# Designing a minibinder for an ESAT-6-like protein

The target is an ESAT-6-like protein from Bacillota.

Target sequence: MANMSNIDSEQINSAVHQLDEIVAAIANQVARVKEAVAALDKGWVSGVKTEFMSRCQRDEEAMQEMLEQFREISLQLKETAADFDKTENEILSDVSALR

Starting minibinder: DDDDDDEDFEEFEEEAEELIESMEELLEKLSELAKFNPELGKRNKERFKSLAEFIKDEKNAVEYLRKVQKAMREMAKKKKKKR

In silico complex, binder last:
Amino acid sequence: MANMSNIDSEQINSAVHQLDEIVAAIANQVARVKEAVAALDKGWVSGVKTEFMSRCQRDEEAMQEMLEQFREISLQLKETAADFDKTENEILSDVSALR
Amino acid sequence: DDDDDDEDFEEFEEEAEELIESMEELLEKLSELAKFNPELGKRNKERFKSLAEFIKDEKNAVEYLRKVQKAMREMAKKKKKKR
Repeated sequence: MANMSNIDSEQINSAVHQLDEIVAAIANQVARVKEAVAALDKGWVSGVKTEFMSRCQRDEEAMQEMLEQFREISLQLKETAADFDKTENEILSDVSALR
Repeated sequence: DDDDDDEDFEEFEEEAEELIESMEELLEKLSELAKFNPELGKRNKERFKSLAEFIKDEKNAVEYLRKVQKAMREMAKKKKKKR
């Protein structure tokens, strides 16, 4: 199995920042969708409204859980970056000891 | 029964489509990171799958609402013609 990873800790930390920004944007957009659903709830008269509103609530709850899970992924990436830094320092120390 | 109903449907559809697009961007970014860090992909396989399924379900929900909105408009047309 070929190792295709050439990412160093700085690249991982940049990816974490981008991921955190996307997650934050999604959290804001969930709030905006919730406001739009509330506006629909006020104006909509239809026999299918109750089922649609139930779907929206379930979807909001699922999205909040998923956002928390993706924040955990961001933490996993931060740990990976710290592990790369630790390994690199050990290699540099070993090389120095040879000479 | 006013134009406000159509505006509320359009606002929801726009906000939901923006949310869907952002979730697709998230999935794409996670997939890119999993190529460079396969352990990330292994640890989070079910989370990536759940996100993809959620995106599909949200697209279906928006499409369903559009069908409901279209049906309501056609019923309004029939009432005008019968008048």

All structures and effects on binding described here are computed predictions, not measurements.

## Trial 1

In the binder's first helix, Asp8 to Gln is combined with Ala16 to Asn. Asp8 rests against target Ala39 and Leu40, while Ala16 grazes target Val33.

The variant is expected to be a weaker binder than the starting design, which is kept. Gln8 retains only the Leu40 contact, and Asn16 presses against Val33. A polar amide may be poorly suited to that nonpolar neighbour.

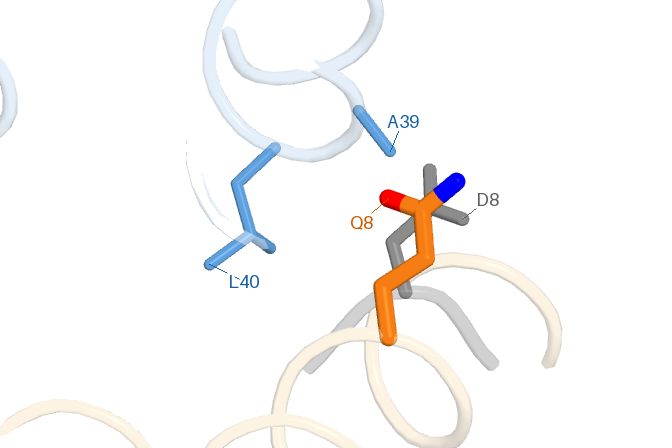
Asp8 to Gln beside target Ala39 and Leu40, with the old side chain gray, the new one orange and target residues blue. Only one of the repeated predictions is pictured each time, with dashes for its possible hydrogen bonds; only those that persist from model to model count as bonds in the text.

## Trial 2

The substitutions are Glu14 to Asp and Ser22 to Ala, both in the first helix. Glu14 has no lasting contact with the target, and Ser22 lies against target Ile26.

A stronger binder is expected, and this becomes the best design so far. Asp14 remains uninvolved, while Ala22 lightly brushes target Ile22 and Ile26. Alanine favors helices and spares these isoleucines a hydroxyl neighbour, which may explain the gain.

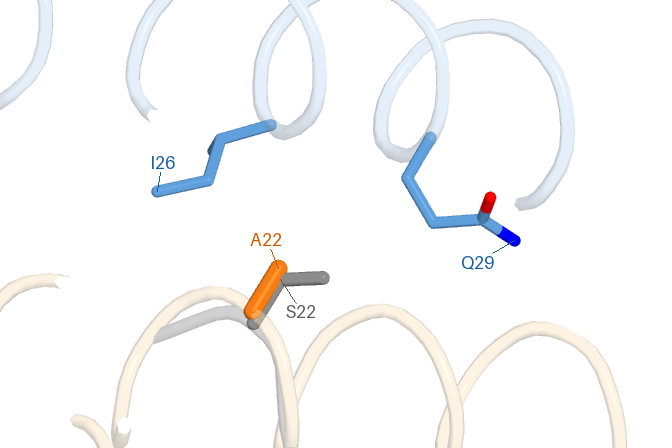
Ser22 to Ala, with target Ile26 and Gln29.

## Trial 3

Asp5 to Glu accompanies Leu51 to Pro. Asp5 skims target Gly43, and Leu51, in the second helix, meets target Met66 and Phe70.

This design is expected to be a much weaker binder and is discarded. Pro51 keeps both contacts, but Glu5 has none, and binder Lys29 loses its hydrogen bond to target Gln18. Proline lacks a backbone NH and probably disturbs the helix.

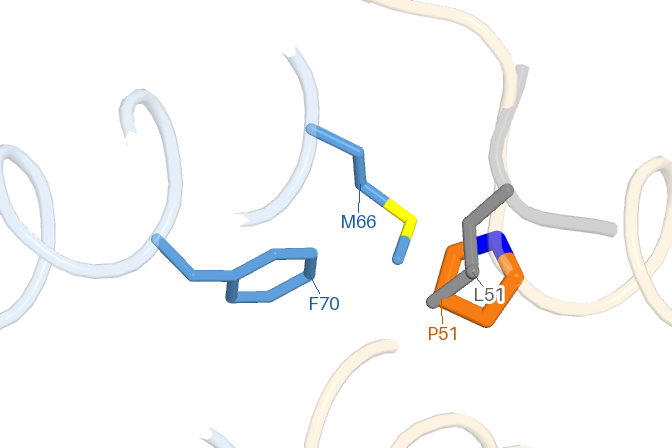
Leu51 to Pro, with target Met66 and Phe70.

## Trial 4

Next come Glu15 to Phe and Ala22 to Val. Glu15 hydrogen-bonds to target Gln29, forms a salt bridge with Arg32 and touches Val33. Ala22 brushes target Ile22 and Ile26.

The expected result is a weaker binder, so neither is kept. Phe15 preserves the packing and a backbone hydrogen bond but loses the side-chain polar interactions, a plausible cost even though binder Glu18 now pairs with Arg32. Val22 contacts target Ala25 and Ile26, but is less favorable in a helix than alanine.

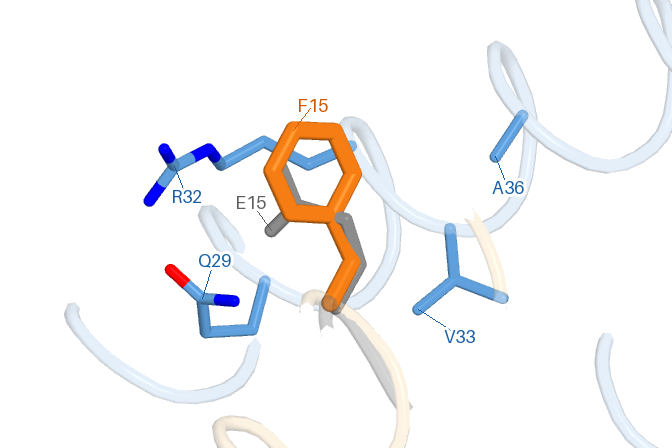
Glu15 to Phe, with target Gln29, Arg32, Val33 and Ala36.

## Trial 5

Leu19 to Gln is paired with Glu58 to Tyr. Leu19 sits against target Gln29 and Val33, and Glu58 lies beside the like-charged target Asp59.

The pair is expected to give a far weaker binder and is dropped. The variant cannot be placed reliably on the target, so its contacts are unknown. Loss of a hydrophobic anchor at position 19 is one possible cause.

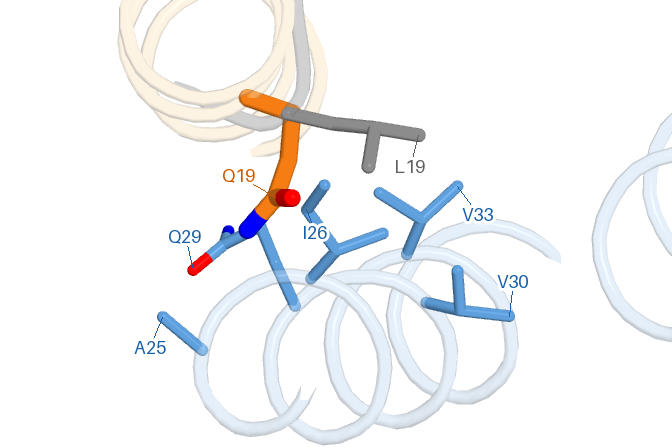
Leu19 to Gln, laid onto the earlier pose, with target Ala25, Ile26, Gln29, Val30 and Val33.

## Trial 6

This trial makes Asp8 to Leu and Arg47 to Lys. Asp8 touches target Ala39 and Leu40, while Arg47 contacts target Gln69 and forms a salt bridge with Glu72.

The variant is expected to be an equally good binder, and the best design so far stays. Leu8 adds a contact with target Gly43. Lys47 keeps Gln69 and reaches target Ile73 but loses the salt bridge. These changes may be minor or may cancel.

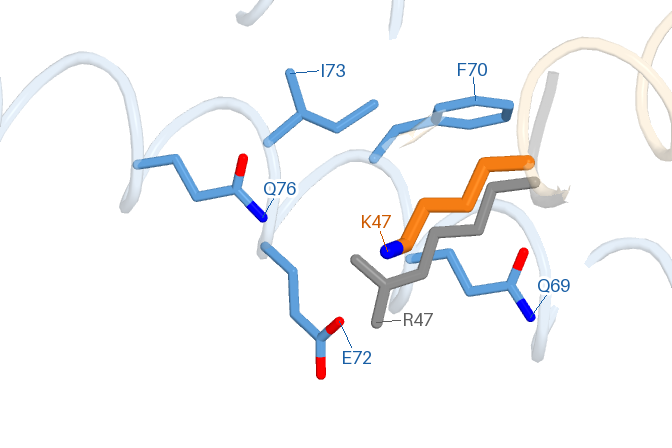
Arg47 to Lys, with target Gln69, Phe70, Glu72, Ile73 and Gln76.

## Trial 7

Asn37 to Phe alters the loop between the binder's helices, and Leu65 to Ile alters the second helix. Asn37 makes no consistent target contact, whereas Leu65 touches target Trp44 and Phe52.

Together they are expected to make a stronger binder, and both are carried forward. Ile65 keeps the same partners, while Phe37 reaches target Ile12 and Leu77. Covering those hydrophobic residues with a ring is the likelier source of the gain, though it is not tested alone.

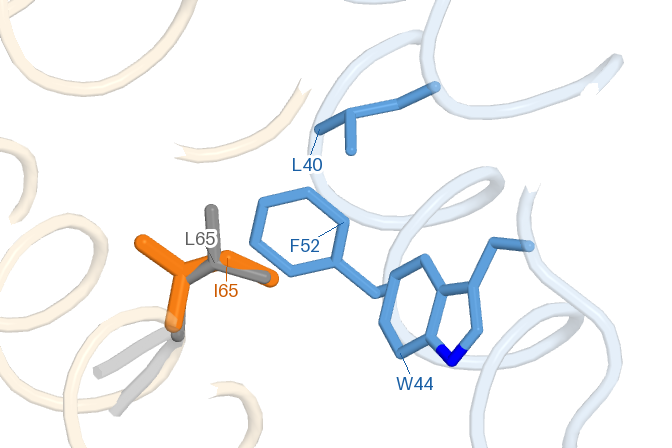
Leu65 to Ile, with target Leu40, Trp44 and Phe52.

## Trial 8

Two aromatic residues change: Phe9 to Tyr and Phe12 to Trp. Phe9 meets target Leu40 and Trp44, and Phe12 nestles among target Val33, Val37, Leu40 and Phe52.

A weaker binder is expected, and both phenylalanines stay. Tyr9 keeps its partners, but Trp12 exchanges the two valines for target Ala36, and binder Tyr64 and Val68 lose contacts. The larger, more polar rings may fit this hydrophobic patch less well.

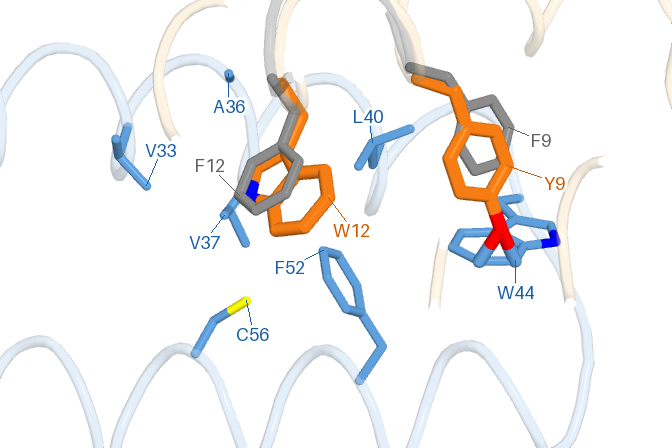
Phe12 to Trp and Phe9 to Tyr, with target Val33, Ala36, Val37, Leu40, Trp44 and Phe52.

## Trial 9

Glu15 to Tyr comes with Asn44 to Asp. Glu15 makes its polar interactions with target Gln29 and Arg32, while Asn44 touches target Ile73 and hydrogen-bonds to Gln76.

The outcome is expected to be a much weaker binder, which is set aside. The binder shifts, leaving Tyr15 against target Ala39 and Asp44 without a partner. Losing the Glu15 interactions probably hurts, as may placing a charge near Ile73.

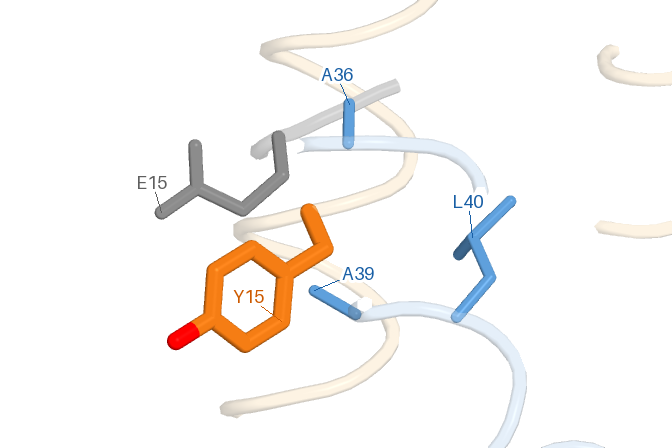
Glu15 to Tyr, with the old binder laid onto the new pose near target Ala36, Ala39 and Leu40.

## Trial 10

Phe36 to Asp is tried with Arg47 to Lys. Phe36, ending the first helix, touches target Ile7, and Arg47 engages target Gln69 and Glu72.

Neither a stronger nor a weaker binder is expected, so nothing is adopted. Asp36 only grazes Ile7, and Lys47 again trades the salt bridge for target Ile73. In this pose, neither the ring nor the salt bridge appears essential.

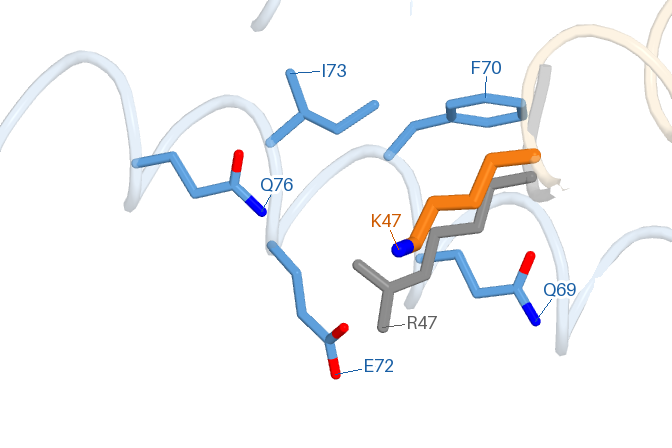
Arg47 to Lys, with target Gln69, Phe70, Glu72, Ile73 and Gln76.

## Trial 11

The second helix receives Asn44 to Leu and Val68 to Thr. Asn44 contacts target Ile73 and Gln76, and Val68 leans on target Trp44.

This variant is expected to be a stronger binder and becomes the best design so far. The pose shifts: Leu44 meets target Phe70, which binder Leu26 and Leu30 release, and Thr68 has no lasting contact. Binder Leu19 and Met23 gain target Ile26. A nonpolar residue at position 44 plausibly suits this hydrophobic face, but the two substitutions cannot be separated.

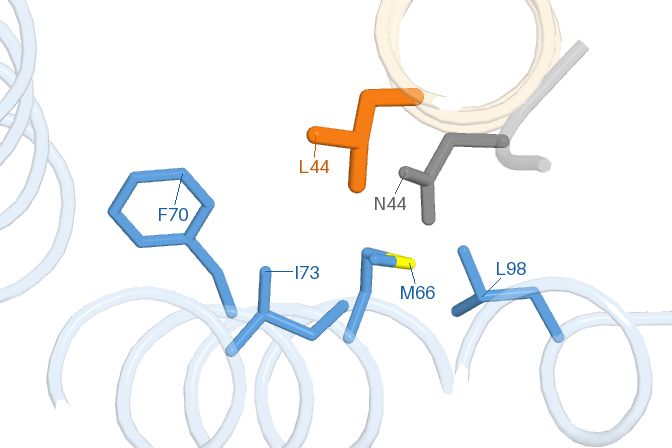
Asn44 to Leu, with the old binder laid onto the new pose near target Met66, Phe70, Ile73 and Leu98.

## Trial 12

The substitutions are Phe36 to Met and Phe37 to His. Phe36 now lies against target Asp8, Gln11 and Ile12, and Phe37 against target Ile12, Leu77 and Ile91.

A far weaker binder is expected, and both are rejected. The binder moves, Met36 keeps only Gln11, and His37 disengages. Since position 36 accepted aspartate earlier, albeit in another pose, the polar histidine is the likelier cause.

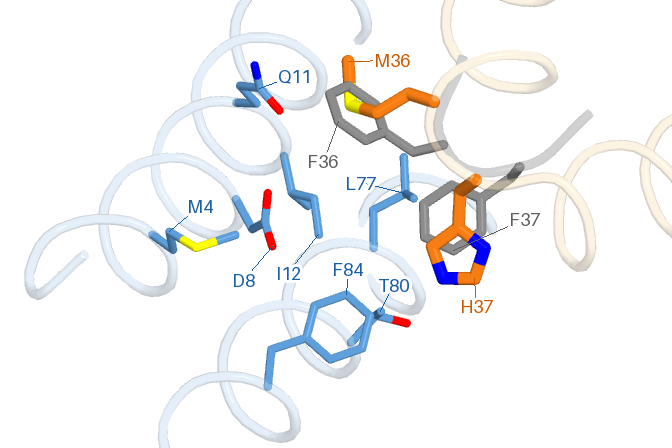
Phe37 to His and Phe36 to Met, with target residues including Asp8, Gln11, Ile12 and Leu77.

## Trial 13

Leu19 to Ala is combined with Leu40 to Gly. Leu19 contacts target Ile26, Gln29, Val30 and Val33, and Leu40 contacts target Ile73, Leu77 and Val95.

The design is expected to be a much weaker binder, so the leucines remain. Ala19 reaches only Gln29, and Gly40 touches nothing consistently. Both probably leave hydrophobic surface uncovered, and glycine may also loosen the second helix.

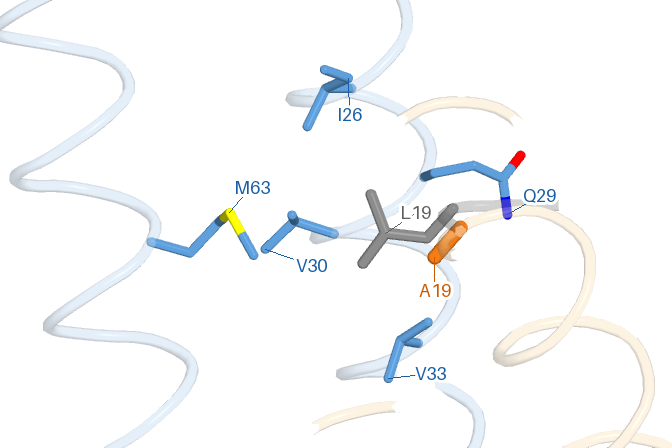
Leu19 to Ala, with target Ile26, Gln29, Val30, Val33 and Met63.

## Trial 14

Glu58 to His accompanies Ile65 to Trp. Glu58 lies against target Phe52, Cys56 and the like-charged Asp59, while Ile65 touches target Trp44.

These are expected to yield a far weaker binder and are not kept. In a shifted pose, His58 hydrogen-bonds to target Trp44 and Trp65 has no partner. The bulky indole may not fit where leucine and isoleucine do.

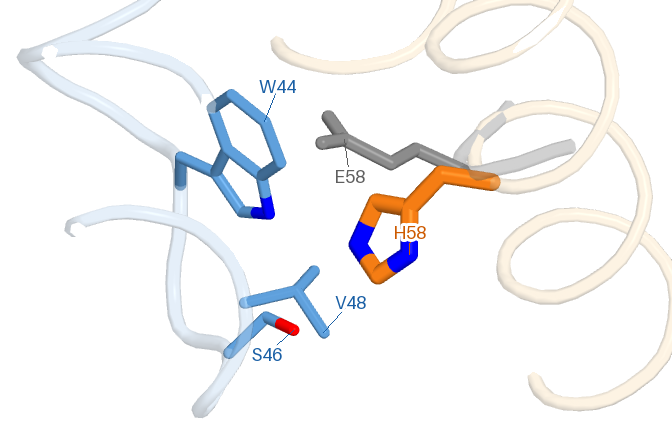
Glu58 to His, with the old binder laid onto the new pose near target Trp44, Ser46 and Val48.

## Trial 15

Ala16 to Asn returns, now with Lys29 to Met. Ala16 grazes target Val33. Lys29 hydrogen-bonds to target Gln18 and runs alongside Leu19 and Ile22.

A much weaker binder is expected, and the best design so far stands. No trustworthy arrangement of the complex emerges. Methionine cannot replace lysine's hydrogen-bonding amino group, but Asn16 also featured in an earlier loss, so either could be responsible.

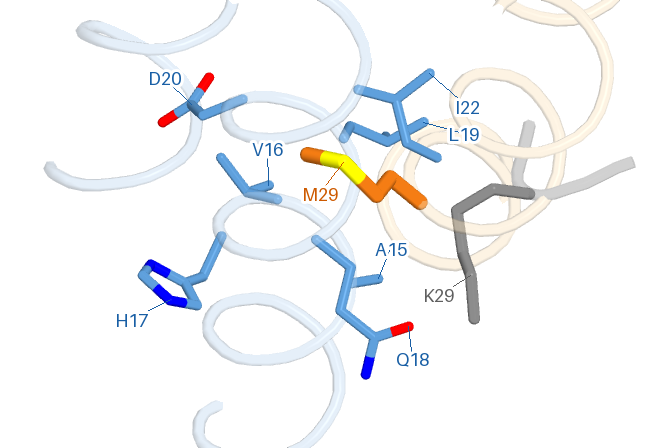
Lys29 to Met, laid onto the earlier pose, with target residues including Gln18, Leu19 and Ile22.

## Trial 16

Two charges are removed by Glu18 to Gln and Glu58 to Gln. Glu18 touches target Gln29, and Glu58 sits by target Phe52, Cys56 and Asp59.

The variant is expected to be a far weaker binder and is discarded. The pose changes, Gln18 loses contact, Gln58 moves to target Trp44, and binder Glu15 loses its salt bridge. Removing a charge beside Asp59 might seem helpful, and the contacts do not explain why the binder moves.

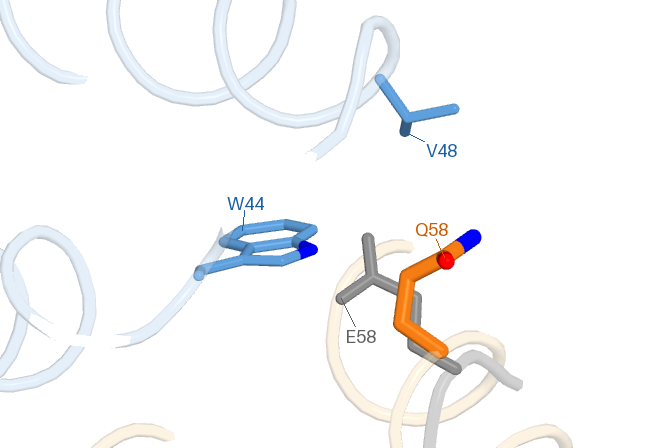
Glu58 to Gln, with the old binder laid onto the new pose near target Trp44 and Val48.

## Trial 17

Glu15 to Ala is paired with Phe48 to Ile. Glu15 bonds with target Gln29 and Arg32, while Phe48 rests on target Met66, Leu67 and Phe70.

The expectation is a much weaker binder, so neither is retained. The binder shifts and Ile48 loses contact. Ala15 still touches target Arg32 and Val33 but makes no polar bonds. Binder Glu11 and Glu18 pair with Arg32 instead, apparently without offsetting the losses.

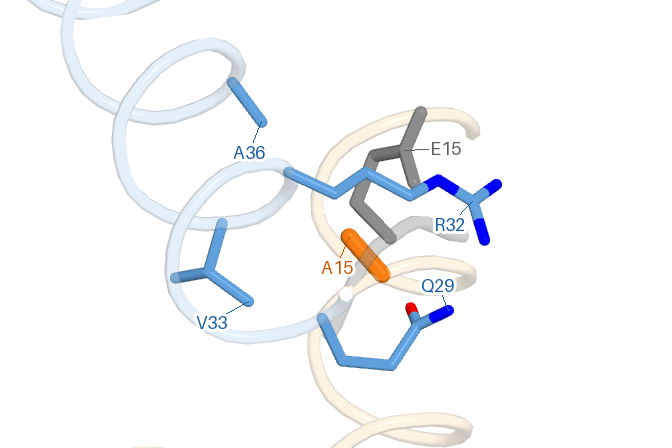
Glu15 to Ala, with target Gln29, Arg32, Val33 and Ala36.

## Trial 18

Phe9 to Leu is tried with Phe48 to Ile. Phe9 covers target Leu40, Gly43 and Trp44, and Phe48 covers target Met66, Leu67 and Phe70.

This too is expected to be a far weaker binder and is dropped. In the altered pose, Leu9 keeps only Leu40, and Ile48 again has no partner. Smaller aliphatic side chains probably cannot span the surfaces that the rings cover.

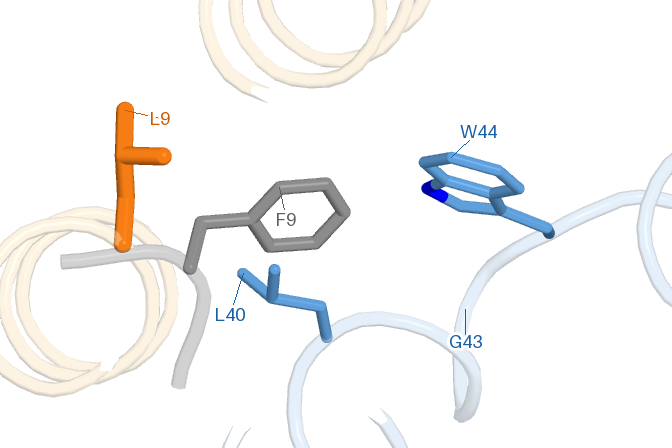
Phe9 to Leu, with target Leu40, Gly43 and Trp44.

## Trial 19

The substitutions are Phe36 to Ile and Leu40 to Tyr. Phe36 contacts target Asp8, Gln11 and Ile12, and Leu40 sits among target Ile73, Leu77 and Val95.

A much weaker binder is expected, and both are rejected. Ile36 merely skims target Ile7, and Tyr40 finds no stable contact. Taken with the glycine variant, this suggests that position 40 needs a medium-sized hydrophobic residue, though neither change is tested alone.

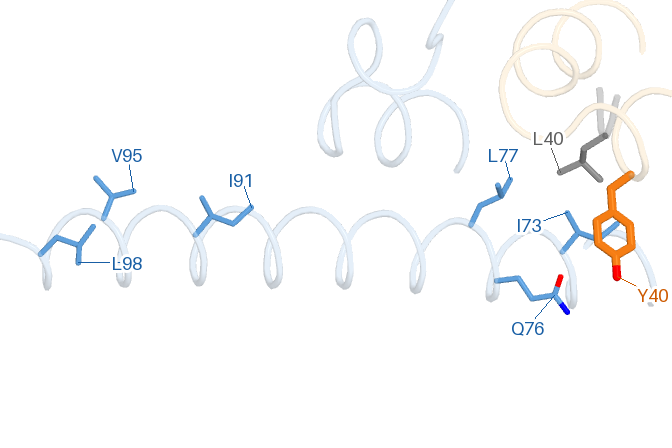
Leu40 to Tyr, with target Ile73, Gln76, Leu77, Ile91, Val95 and Leu98.

## The final design

The best design overall comes from trial 11 and is expected to be a much stronger binder than the starting design. It carries Glu14 to Asp, Ser22 to Ala, Asn37 to Phe, Asn44 to Leu, Leu65 to Ile and Val68 to Thr.

Final sequence: DDDDDDEDFEEFEDEAEELIEAMEELLEKLSELAKFFPELGKRLKERFKSLAEFIKDEKNAVEYIRKTQKAMREMAKKKKKKR

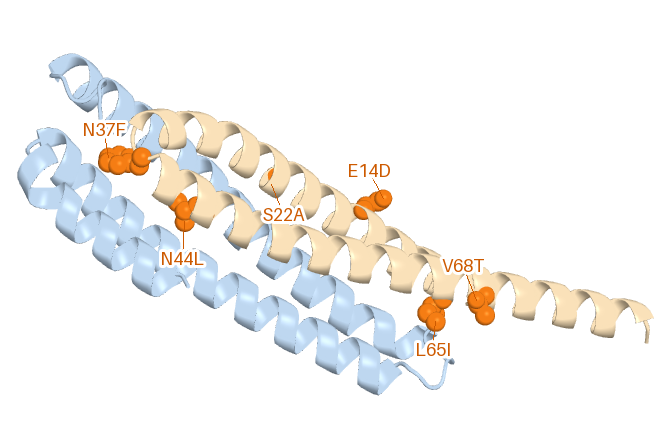
The final complex, with the target pale blue, the binder pale orange and side chains that differ from the start as orange spheres.

## What the target wants from a binder

The predictions favor a continuous hydrophobic face across both binder helices and their loop, although paired substitutions make each position's share an inference. They favor phenylalanine at binder positions 9 and 12, around target Leu40, at 37, against target Ile12, Leu77 and Ile91, and at 48, over target Met66, Leu67 and Phe70. Leucine suits binder position 19, by target Val30 and Val33, position 40, by target Ile73 and Leu77, and position 44, by target Phe70. Isoleucine or leucine fits position 65, against target Trp44, and alanine suits positions 16 and 22.

Among polar residues, the predictions favor keeping binder Glu15 for target Gln29 and Arg32, and binder Lys29 for target Gln18. Every variant replacing binder Glu58 is expected to be a much weaker binder, despite the nearby negative charge on the target.

They disfavor proline or glycine in the second helix, polar replacements for hydrophobic anchors, and either shrinking or enlarging side chains that already fit.